# Shaping a nanobody against an AlpA family regulator

The nanobody covers a mixed surface on its target, an AlpA family transcriptional regulator from Pseudomonadota. A largely hydrophobic loop lies beside a helical face, where nonpolar side chains sit among charged ones.

Target sequence: MHQFDKLPDSAFVRQAQLLGSVLPFSGTTLWRMVKEAKFPSPVKLGAGVTAWRVGTVRAWLREREASAQKVVVGVDS

Starting nanobody: QLQLVESGGGLVQAGGSMRLSCAASRNVNFDLVGWHRQAPGKQRELVAKILFLLTSYADSVKGRFTISRDNTKNTVYLQMNSLKVEDTAVYYCAASDVFDGKTYWGQGTQVTVSS

Folding the sequences together gives this model.
Amino acid sequence: MHQFDKLPDSAFVRQAQLLGSVLPFSGTTLWRMVKEAKFPSPVKLGAGVTAWRVGTVRAWLREREASAQKVVVGVDS
Amino acid sequence: QLQLVESGGGLVQAGGSMRLSCAASRNVNFDLVGWHRQAPGKQRELVAKILFLLTSYADSVKGRFTISRDNTKNTVYLQMNSLKVEDTAVYYCAASDVFDGKTYWGQGTQVTVSS
């Protein structure tokens, strides 16, 4: 069970938490996806802290899962 | 183009354990990867899935089955413990791209649980 699954939607995660708990790819890949609008942009929390809302990341994950599953749920086999 | 090859199936006694492997021909980091099963005369059902580092399971296998991945080997595993006769089925690996929804299936591996 991942630490991310226990966080409330109102919490924030920084890059290291995302890549350690949620996403299997590099920081370079993460920021490319943000630039290309394939991953949500972070928010700034002040004092130079950049983070993502957990609820925003969960919504994105649900959208990606739904996109993948649409074809599988249709005609299988 | 993605090819998926399942392995590790066979005959096992009830209460035993077995580990299935799904070897992919490219990395599947951006795919929703799932293990499905189809028993004779039954509809195919999702057993476990992994999206990035996150996993989920059908209620019938929670606590007994574990899905995992090895990103360096492009392989997804299904560890099956405390096997029951009801787990007897052909097990299929599927991968679906999370952006465009393209889906690929393996040919399946038979798991037979004897009492």
């Amino acid at each position: 069970m991942h630490q991310f699954d226990k966080l409330p939607d109102s919490a924030f995660v920084r890059q290291a938490q995302l890549l350690g708990s949620v996403l299997p790819f590099s920081g370079t890949t993460l920021w490319r996806m943000v630039k290309e609008a394939k991953f949500p942009s972070p928010v700034k929390l002040g004092a130079g802290v950049t983070a993502w809302r957990v609820g925003t990341v969960r919504a994105w994950l649900r959208e990606r899962e739904a996109s993948a599953q649409k074809v599988v749920v249709g005609v299988d086999s | 183009q993605l090819q998926l090859v399942e392995s590790g199936g066979g005959l096992v006694q009830a209460g035993g354990s077995m580990r299935l492997s799904c070897a992919a021909s490219r990395n599947v980091n951006f795919d929703l990867v799932g293990w499905h099963r189809q028993a004779p005369g039954k509809q195919r059902e999702l057993v476990a899935k992994i999206l990035f580092l996150l996993t989920s399971y059908a209620d019938s296998v929670k606590g007994r089955f574990t899905i995992s991945r090895d990103n360096t080997k492009n392989t997804v595993y299904l560890q099956m413990n405390s096997l029951k006769v009801e787990d007897t089925a052909v097990y299929y690996c599927a991968a679906s791209d999370v952006f465009d929804g393209k889906t690929y299936w393996g040919q399946g591996t038979q798991v037979t649980v004897s009492s």

Numbering is sequential along each chain and follows no antibody scheme. The binder's CDR2 covers the target loop from Ser21 to Pro24 and reaches Trp60, Leu61 and Glu65. CDR3 follows the helical face from Arg64 to Val72, while CDR1 touches both regions.

All structures and binding effects described here are computed, and none is measured. Each variant is made from the current lead, initially the starting nanobody, and is compared with it.

## 1. L53A

Here L53A is examined. Binder Leu53, in CDR2, lies along target Ser21, Val22, Leu23 and Pro24, and its backbone hydrogen-bonds to that of Val22. Predicted binding is greatly diminished, and no reliable pose emerges. Alanine keeps the same backbone groups, so lost side-chain packing is the likely cause.

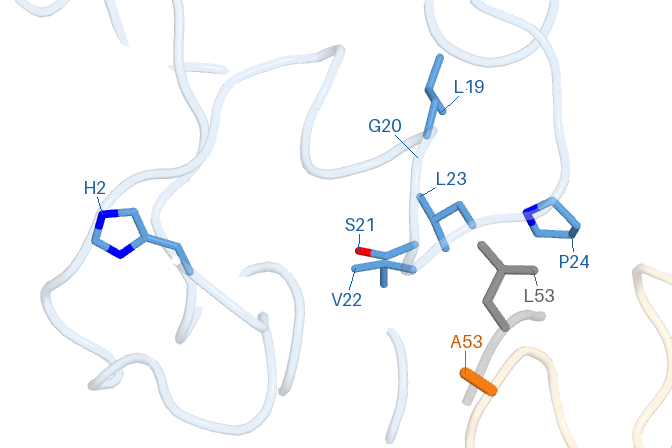
L53A is shown near target Val22, Leu23 and Pro24, with the old side chain gray, the new one orange and target residues blue. The close-ups each come from a single predicted structure, whose polar contacts are dashed; a bond that most other predictions lack is treated as absent in the text.

## 2. L53Q and D97Y

Glutamine replaces Leu53 against the target loop, and tyrosine replaces CDR3 Asp97, which only grazes target Ala68. In predicted binding, this is a large step backward. The complex is too uncertain to interpret. Polar glutamine may suit the hydrophobic loop poorly, but either substitution could contribute.

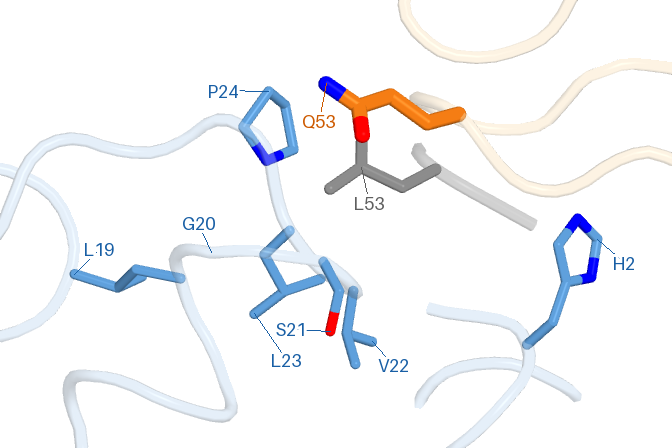
L53Q is shown beside the target stretch from Leu19 to Pro24.

## 3. L53A and T103F

The loop-facing Leu53 again becomes alanine, while CDR3 Thr103, which rests on target Val72, becomes phenylalanine. This variant is predicted to bind far worse, with no dependable placement. A larger hydrophobic group at 103 apparently cannot make up for shortening residue 53.

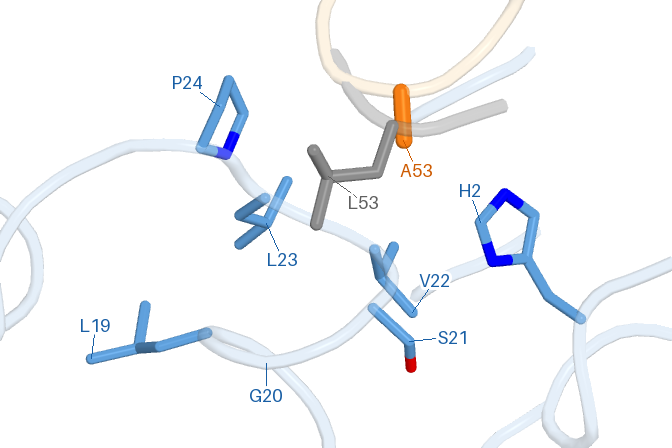
L53A appears with target Ser21, Val22, Leu23 and Pro24.

## 4. G101E

Here G101E is examined, at a CDR3 glycine that lightly brushes target Ser67, Ala68 and Val71. Computed binding is sharply diminished. Without a trustworthy pose the cause stays open, although a charge may be costly beside this mostly nonpolar patch.

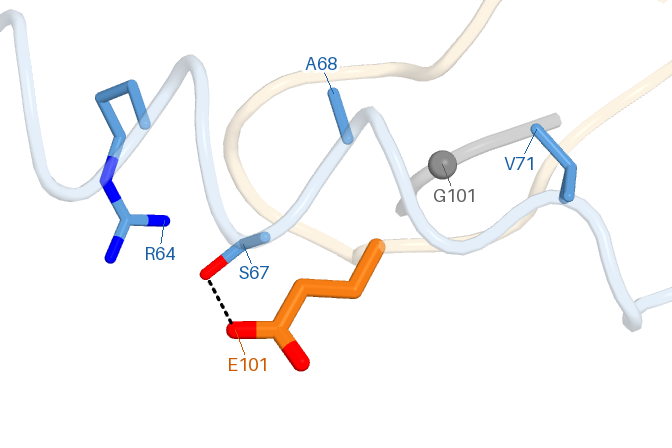
G101E is shown near target Ser67, Ala68 and Val71.

## 5. K49Y and F52V

In CDR2, Lys49 forms a salt bridge with target Glu65, and Phe52 nestles among target Leu23, Pro24, Trp60 and Leu61. Changing them to tyrosine and valine is a predicted step backward, and the binding geometry is unresolved. Valine probably cannot span loop and helix as the ring does, though the lost charge may also matter.

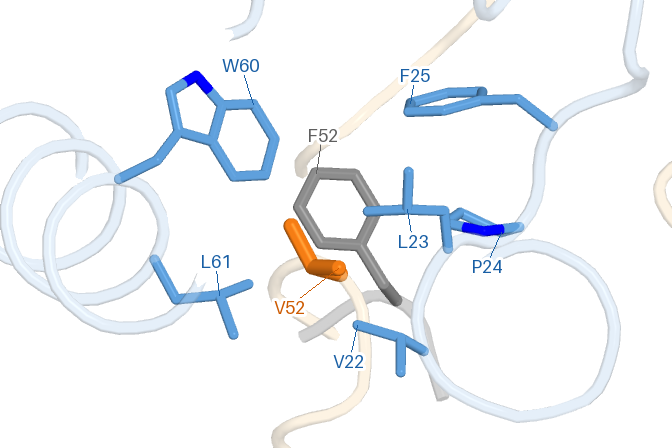
F52V is shown among target Leu23, Pro24, Trp60 and Leu61.

## 6. K49Q

Binder Lys49, the salt-bridge partner of target Glu65, now becomes glutamine. The variant is predicted to bind about as well as the current lead, which stays in place. Gln49 hydrogen-bonds to Glu65, suggesting that a neutral polar partner can stand in for the positive charge.

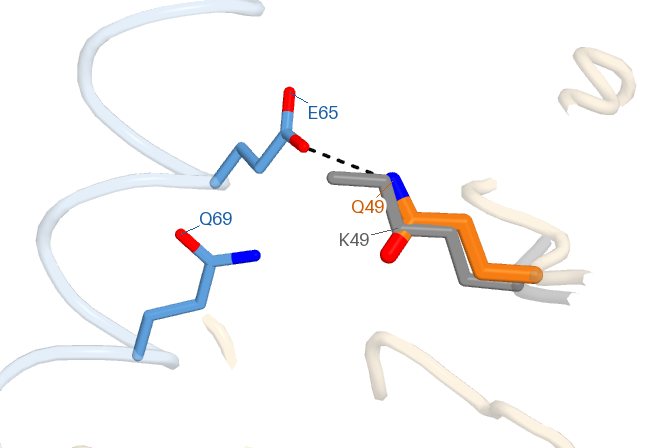
K49Q is shown with target Glu65 and Gln69.

## 7. S96T

Here S96T is examined. CDR3 Ser96 sits against target Ala68 and hydrogen-bonds to its backbone. Predicted binding falls steeply, and the binder finds no convincing position. Threonine retains the hydroxyl, so its extra methyl group may crowd a tight site.

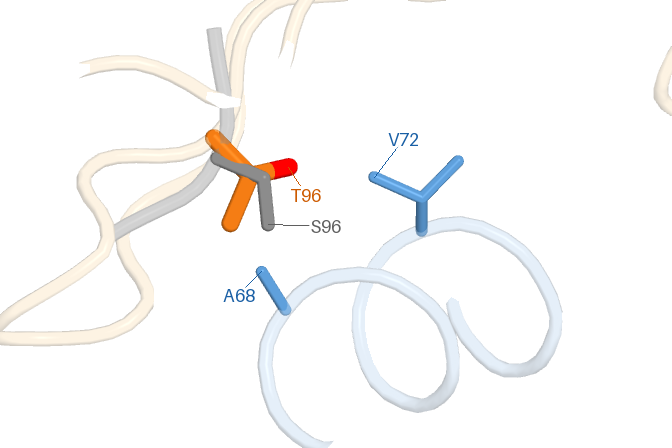
S96T is shown near target Ala68 and Val72.

## 8. D97I and F99E

Isoleucine replaces binder Asp97, at the fringe of target Ala68. Glutamate replaces CDR3 Phe99, which leans on target Lys38 and Arg64 and makes a backbone hydrogen bond to Ser67. The pair is a major predicted setback, with no reliable contacts to inspect. Those basic residues may offer an aromatic ring better packing than they offer an acid, though F99E is not tested alone.

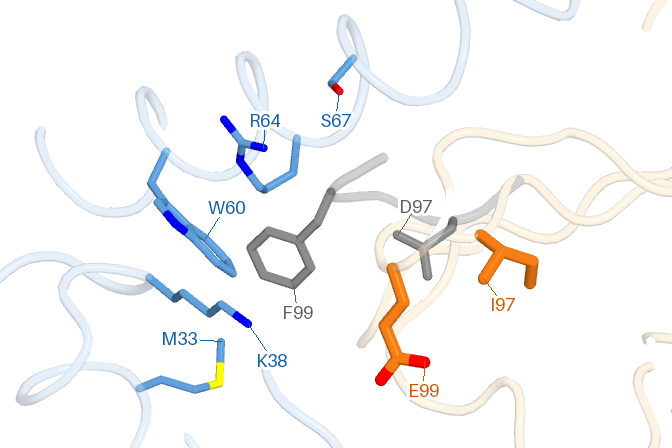
F99E and D97I are laid onto the earlier pose, near target Lys38, Arg64 and Ser67.

## 9. F30Q and L54T

CDR1 Phe30 contacts target Phe25 and Met33, while CDR2 Leu54 contacts target His2 and Leu61. With glutamine and threonine in their places, the variant is expected to bind far worse. Its pose is uncertain, but both substitutions remove hydrophobic surface, a plausible reason for the loss.

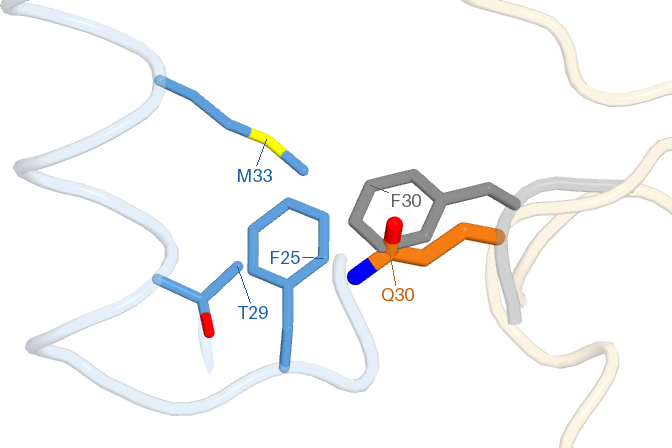
F30Q is shown with target Phe25, Thr29 and Met33.

## 10. S96A and V98I

Here S96A and V98I are examined. Binder Ser96 hydrogen-bonds to target Ala68, and CDR3 Val98 meets target Arg64 through packing and a backbone hydrogen bond. Modelled binding is diminished.

Ile98 preserves the valine's contacts, whereas Ala96 touches Ala68 without the hydrogen bond. Binder Phe99 gains target Trp60 but loses its bond to Ser67, and binder Leu53 and Leu54 part from target Leu23 and His2, respectively. The missing hydroxyl is a reasonable suspect, although it is not isolated.

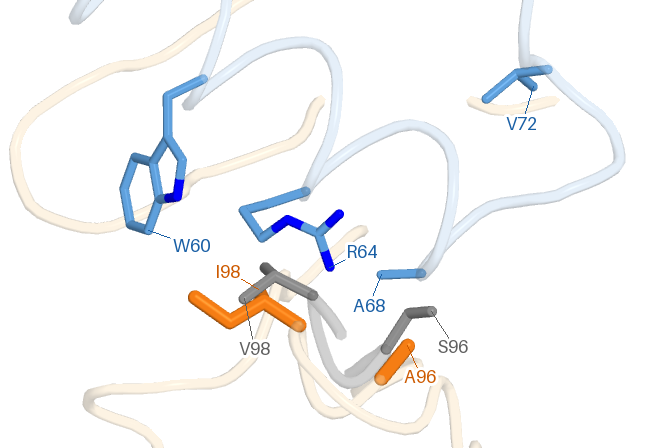
V98I and S96A are shown near target Trp60, Arg64 and Ala68.

## 11. D97L and T103W

Binder Asp97, scarcely touching target Ala68, becomes leucine, and Thr103, against target Val72, becomes tryptophan. Predicted binding takes a large step backward. No clear pose is available to distinguish crowding by tryptophan from a disturbed CDR3 shape.

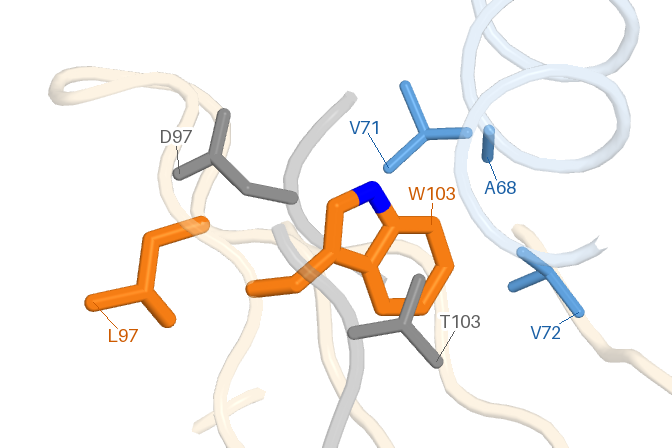
T103W and D97L are shown with target Ala68, Val71 and Val72.

## 12. L53S and V98L

Serine replaces binder Leu53 on the target loop, and leucine replaces Val98 beside target Arg64. This variant is predicted to bind far worse and cannot be placed reliably. The result fits a need for bulk at 53, though Leu98 may contribute. The starting nanobody remains the current lead.

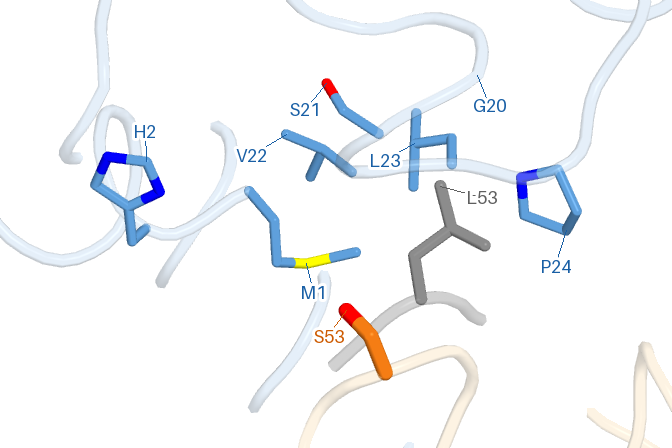
L53S is shown beside target His2 and Gly20 through Pro24.

## 13. L53Y and T103H

Here L53Y and T103H are examined, changing the leucine along target Ser21 to Pro24 and the threonine on target Val72. Predicted binding is enhanced, and both substitutions enter the current lead.

Tyr53 keeps the packing and backbone bond with target Val22, reaches His2, Phe4 and Asp5, and hydrogen-bonds to Asp5. His103 only skims target Val71 and Val72. Binder Phe30 gains target Thr29, while Leu54 loses its packing against target His2 and Leu61. Tyrosine's long ring and polar tip offer a plausible explanation, but the two substitutions are not separated.

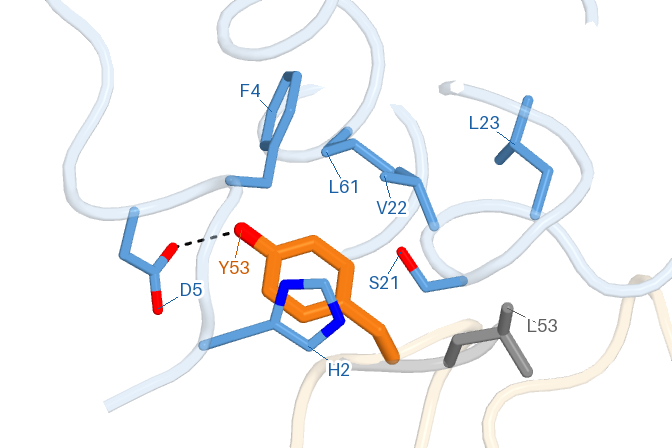
L53Y is shown with target His2, Phe4, Asp5 and Val22.

## 14. V98I

In the current lead, Val98 rests against target Arg64 and Ala68, with backbone hydrogen bonds to Arg64 and Ser67. In predicted binding, V98I is an improvement, and it is carried forward.

Ile98 keeps the Arg64 interactions and reaches target Trp60, although the Ser67 and Ala68 contacts drop away. Binder Phe99 gains target Met33 and Trp60. The added carbon probably fills space beside the helix, which suggests that the loss in variant 10 arises from S96A or the different background.

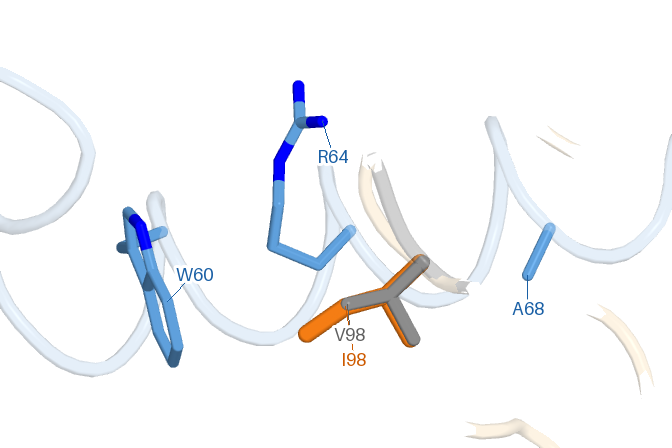
V98I is shown near target Trp60, Arg64 and Ala68.

## 15. L32H

CDR1 Leu32 lies against target Ala68 and Gln69. The L32H variant is predicted to bind far worse. His32 retains only Ala68. Binder Leu51 gains target Arg64, but Lys49 loses its salt bridge and Ser96 loses its hold on Ala68. A rigid, polar ring seems to unsettle neighbouring contacts along the helix.

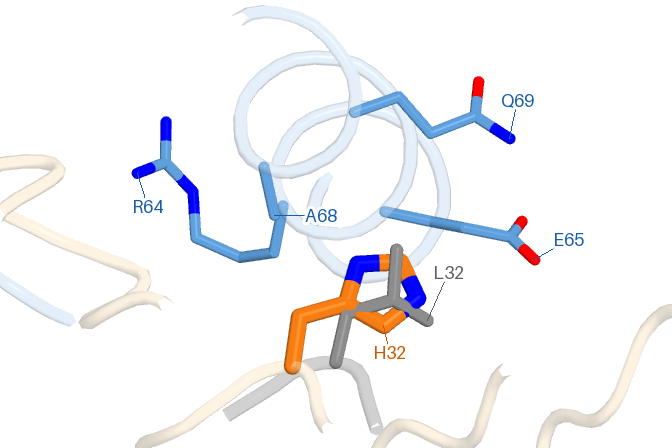
L32H is shown with target Glu65, Ala68 and Gln69.

## 16. I98W and Y104W

Here I98W and Y104W are examined. Binder Ile98 contacts target Trp60 and Arg64, whereas CDR3 Tyr104 has no persistent partner on the target. Computed binding is greatly diminished.

Trp98 adds target Phe25 and Met33, and Trp104 remains unengaged. However, binder Phe30 loses Met33, and Phe99 loses Trp60 and Arg64. The large ring at 98 may gain its contacts by displacing its neighbours, though an effect of Trp104 cannot be excluded.

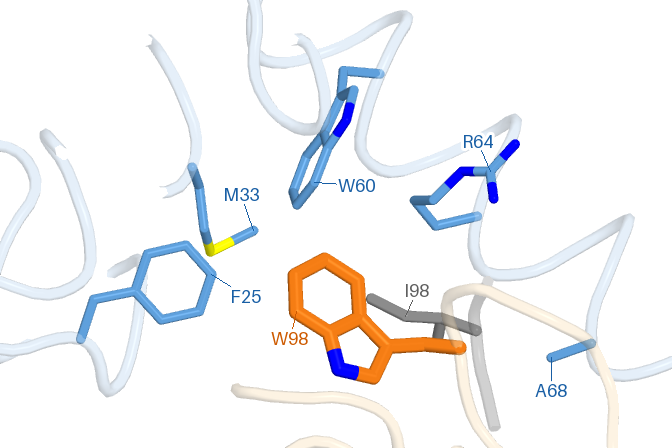
I98W is shown among target Phe25, Met33, Trp60 and Arg64.

## 17. I98V and G101E

Binder Ile98, on target Trp60 and Arg64, returns to valine, and Gly101, now without a stable target contact, becomes glutamate. This is a predicted step backward. Glu101 hydrogen-bonds to target Ser67 and touches Val71, but binder residues 98 and 99 both lose Trp60. The new contacts apparently fail to offset the lost packing and any cost of the charge.

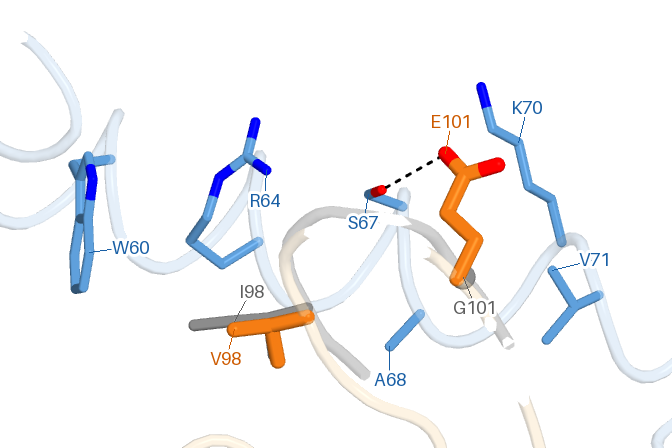
I98V and G101E are shown near target Trp60, Arg64, Ser67 and Val71.

## 18. F99L and G101D

Leucine replaces binder Phe99, which contacts target Met33, Lys38, Trp60 and Arg64, and aspartate replaces the unengaged Gly101. The variant is predicted to bind far worse.

The pose shifts, leaving Leu99 with only a backbone hydrogen bond to Lys38, while Asp101 forms a salt bridge with Arg64. Binder Phe52 gains target Phe25, and Phe30 loses target Met33. The ion pair seems poor compensation for the lost aromatic packing.

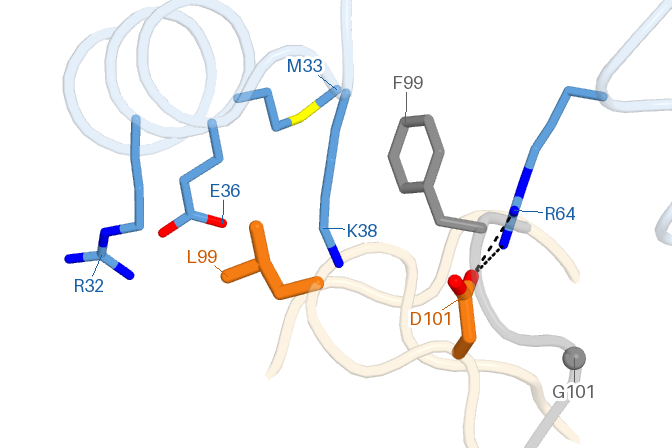
F99L and G101D are shown near target Met33, Lys38 and Arg64, with the old binder laid onto the new pose.

## 19. L54M and G101L

Here L54M and G101L are examined. Binder Leu54 now only brushes target Leu61 and Glu65, and Gly101 makes no lasting contact. Predicted binding is enhanced, and both substitutions are kept.

Met54 settles against Leu61, and Leu101 covers target Ser67, Ala68 and Val71. Binder Phe30 loses target Met33, and Phe99 loses target Arg64. Flexible methionine and uncharged leucine probably add enough nonpolar packing to outweigh these losses, though their separate shares are unknown.

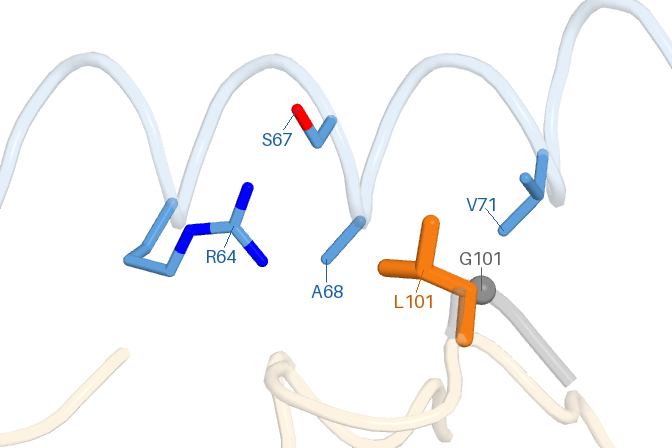
G101L is shown with target Ser67, Ala68 and Val71.

## What the target wants from a binder

The best design carries L53Y, L54M, V98I, G101L and T103H, and is predicted to bind far better than the start, with a confidently modelled interface.

Final sequence: QLQLVESGGGLVQAGGSMRLSCAASRNVNFDLVGWHRQAPGKQRELVAKILFYMTSYADSVKGRFTISRDNTKNTVYLQMNSLKVEDTAVYYCAASDIFDLKHYWGQGTQVTVSS

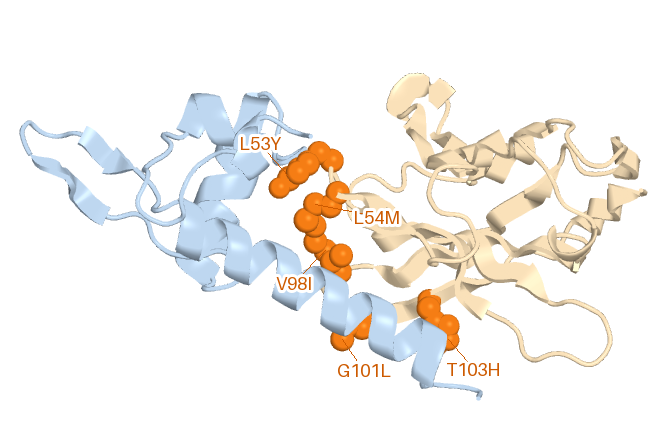
The whole final complex shows the target in pale blue and the binder in pale orange, with side chains that differ from the start as orange spheres.

Around the target's hydrophobic loop, the predictions favor aromatic binder residues. Phe30 covers target Pro24 and Phe25, Phe52 bridges the loop to target Trp60 and Leu61, and Tyr53 extends from target Val22 to a hydrogen bond with Asp5.

Along the helical face, they favor hydrophobic side chains of matched size: binder Leu32 on Ala68 and Gln69, Met54 on Leu61, Ile98 on Arg64, Phe99 among Met33, Lys38 and Trp60, and Leu101 over Ser67, Ala68 and Val71. Small Ser96 suits the backbone of target Ala68, and either lysine or glutamine at 49 can partner target Glu65.

The predictions disfavor a small residue at binder position 53, threonine at 96, histidine at 32 and an acid at 101. Paired substitutions also caution against tryptophan at 98 and against removing the rings at 30, 52 and 99. Added contacts are favored mainly when the surrounding packing largely survives.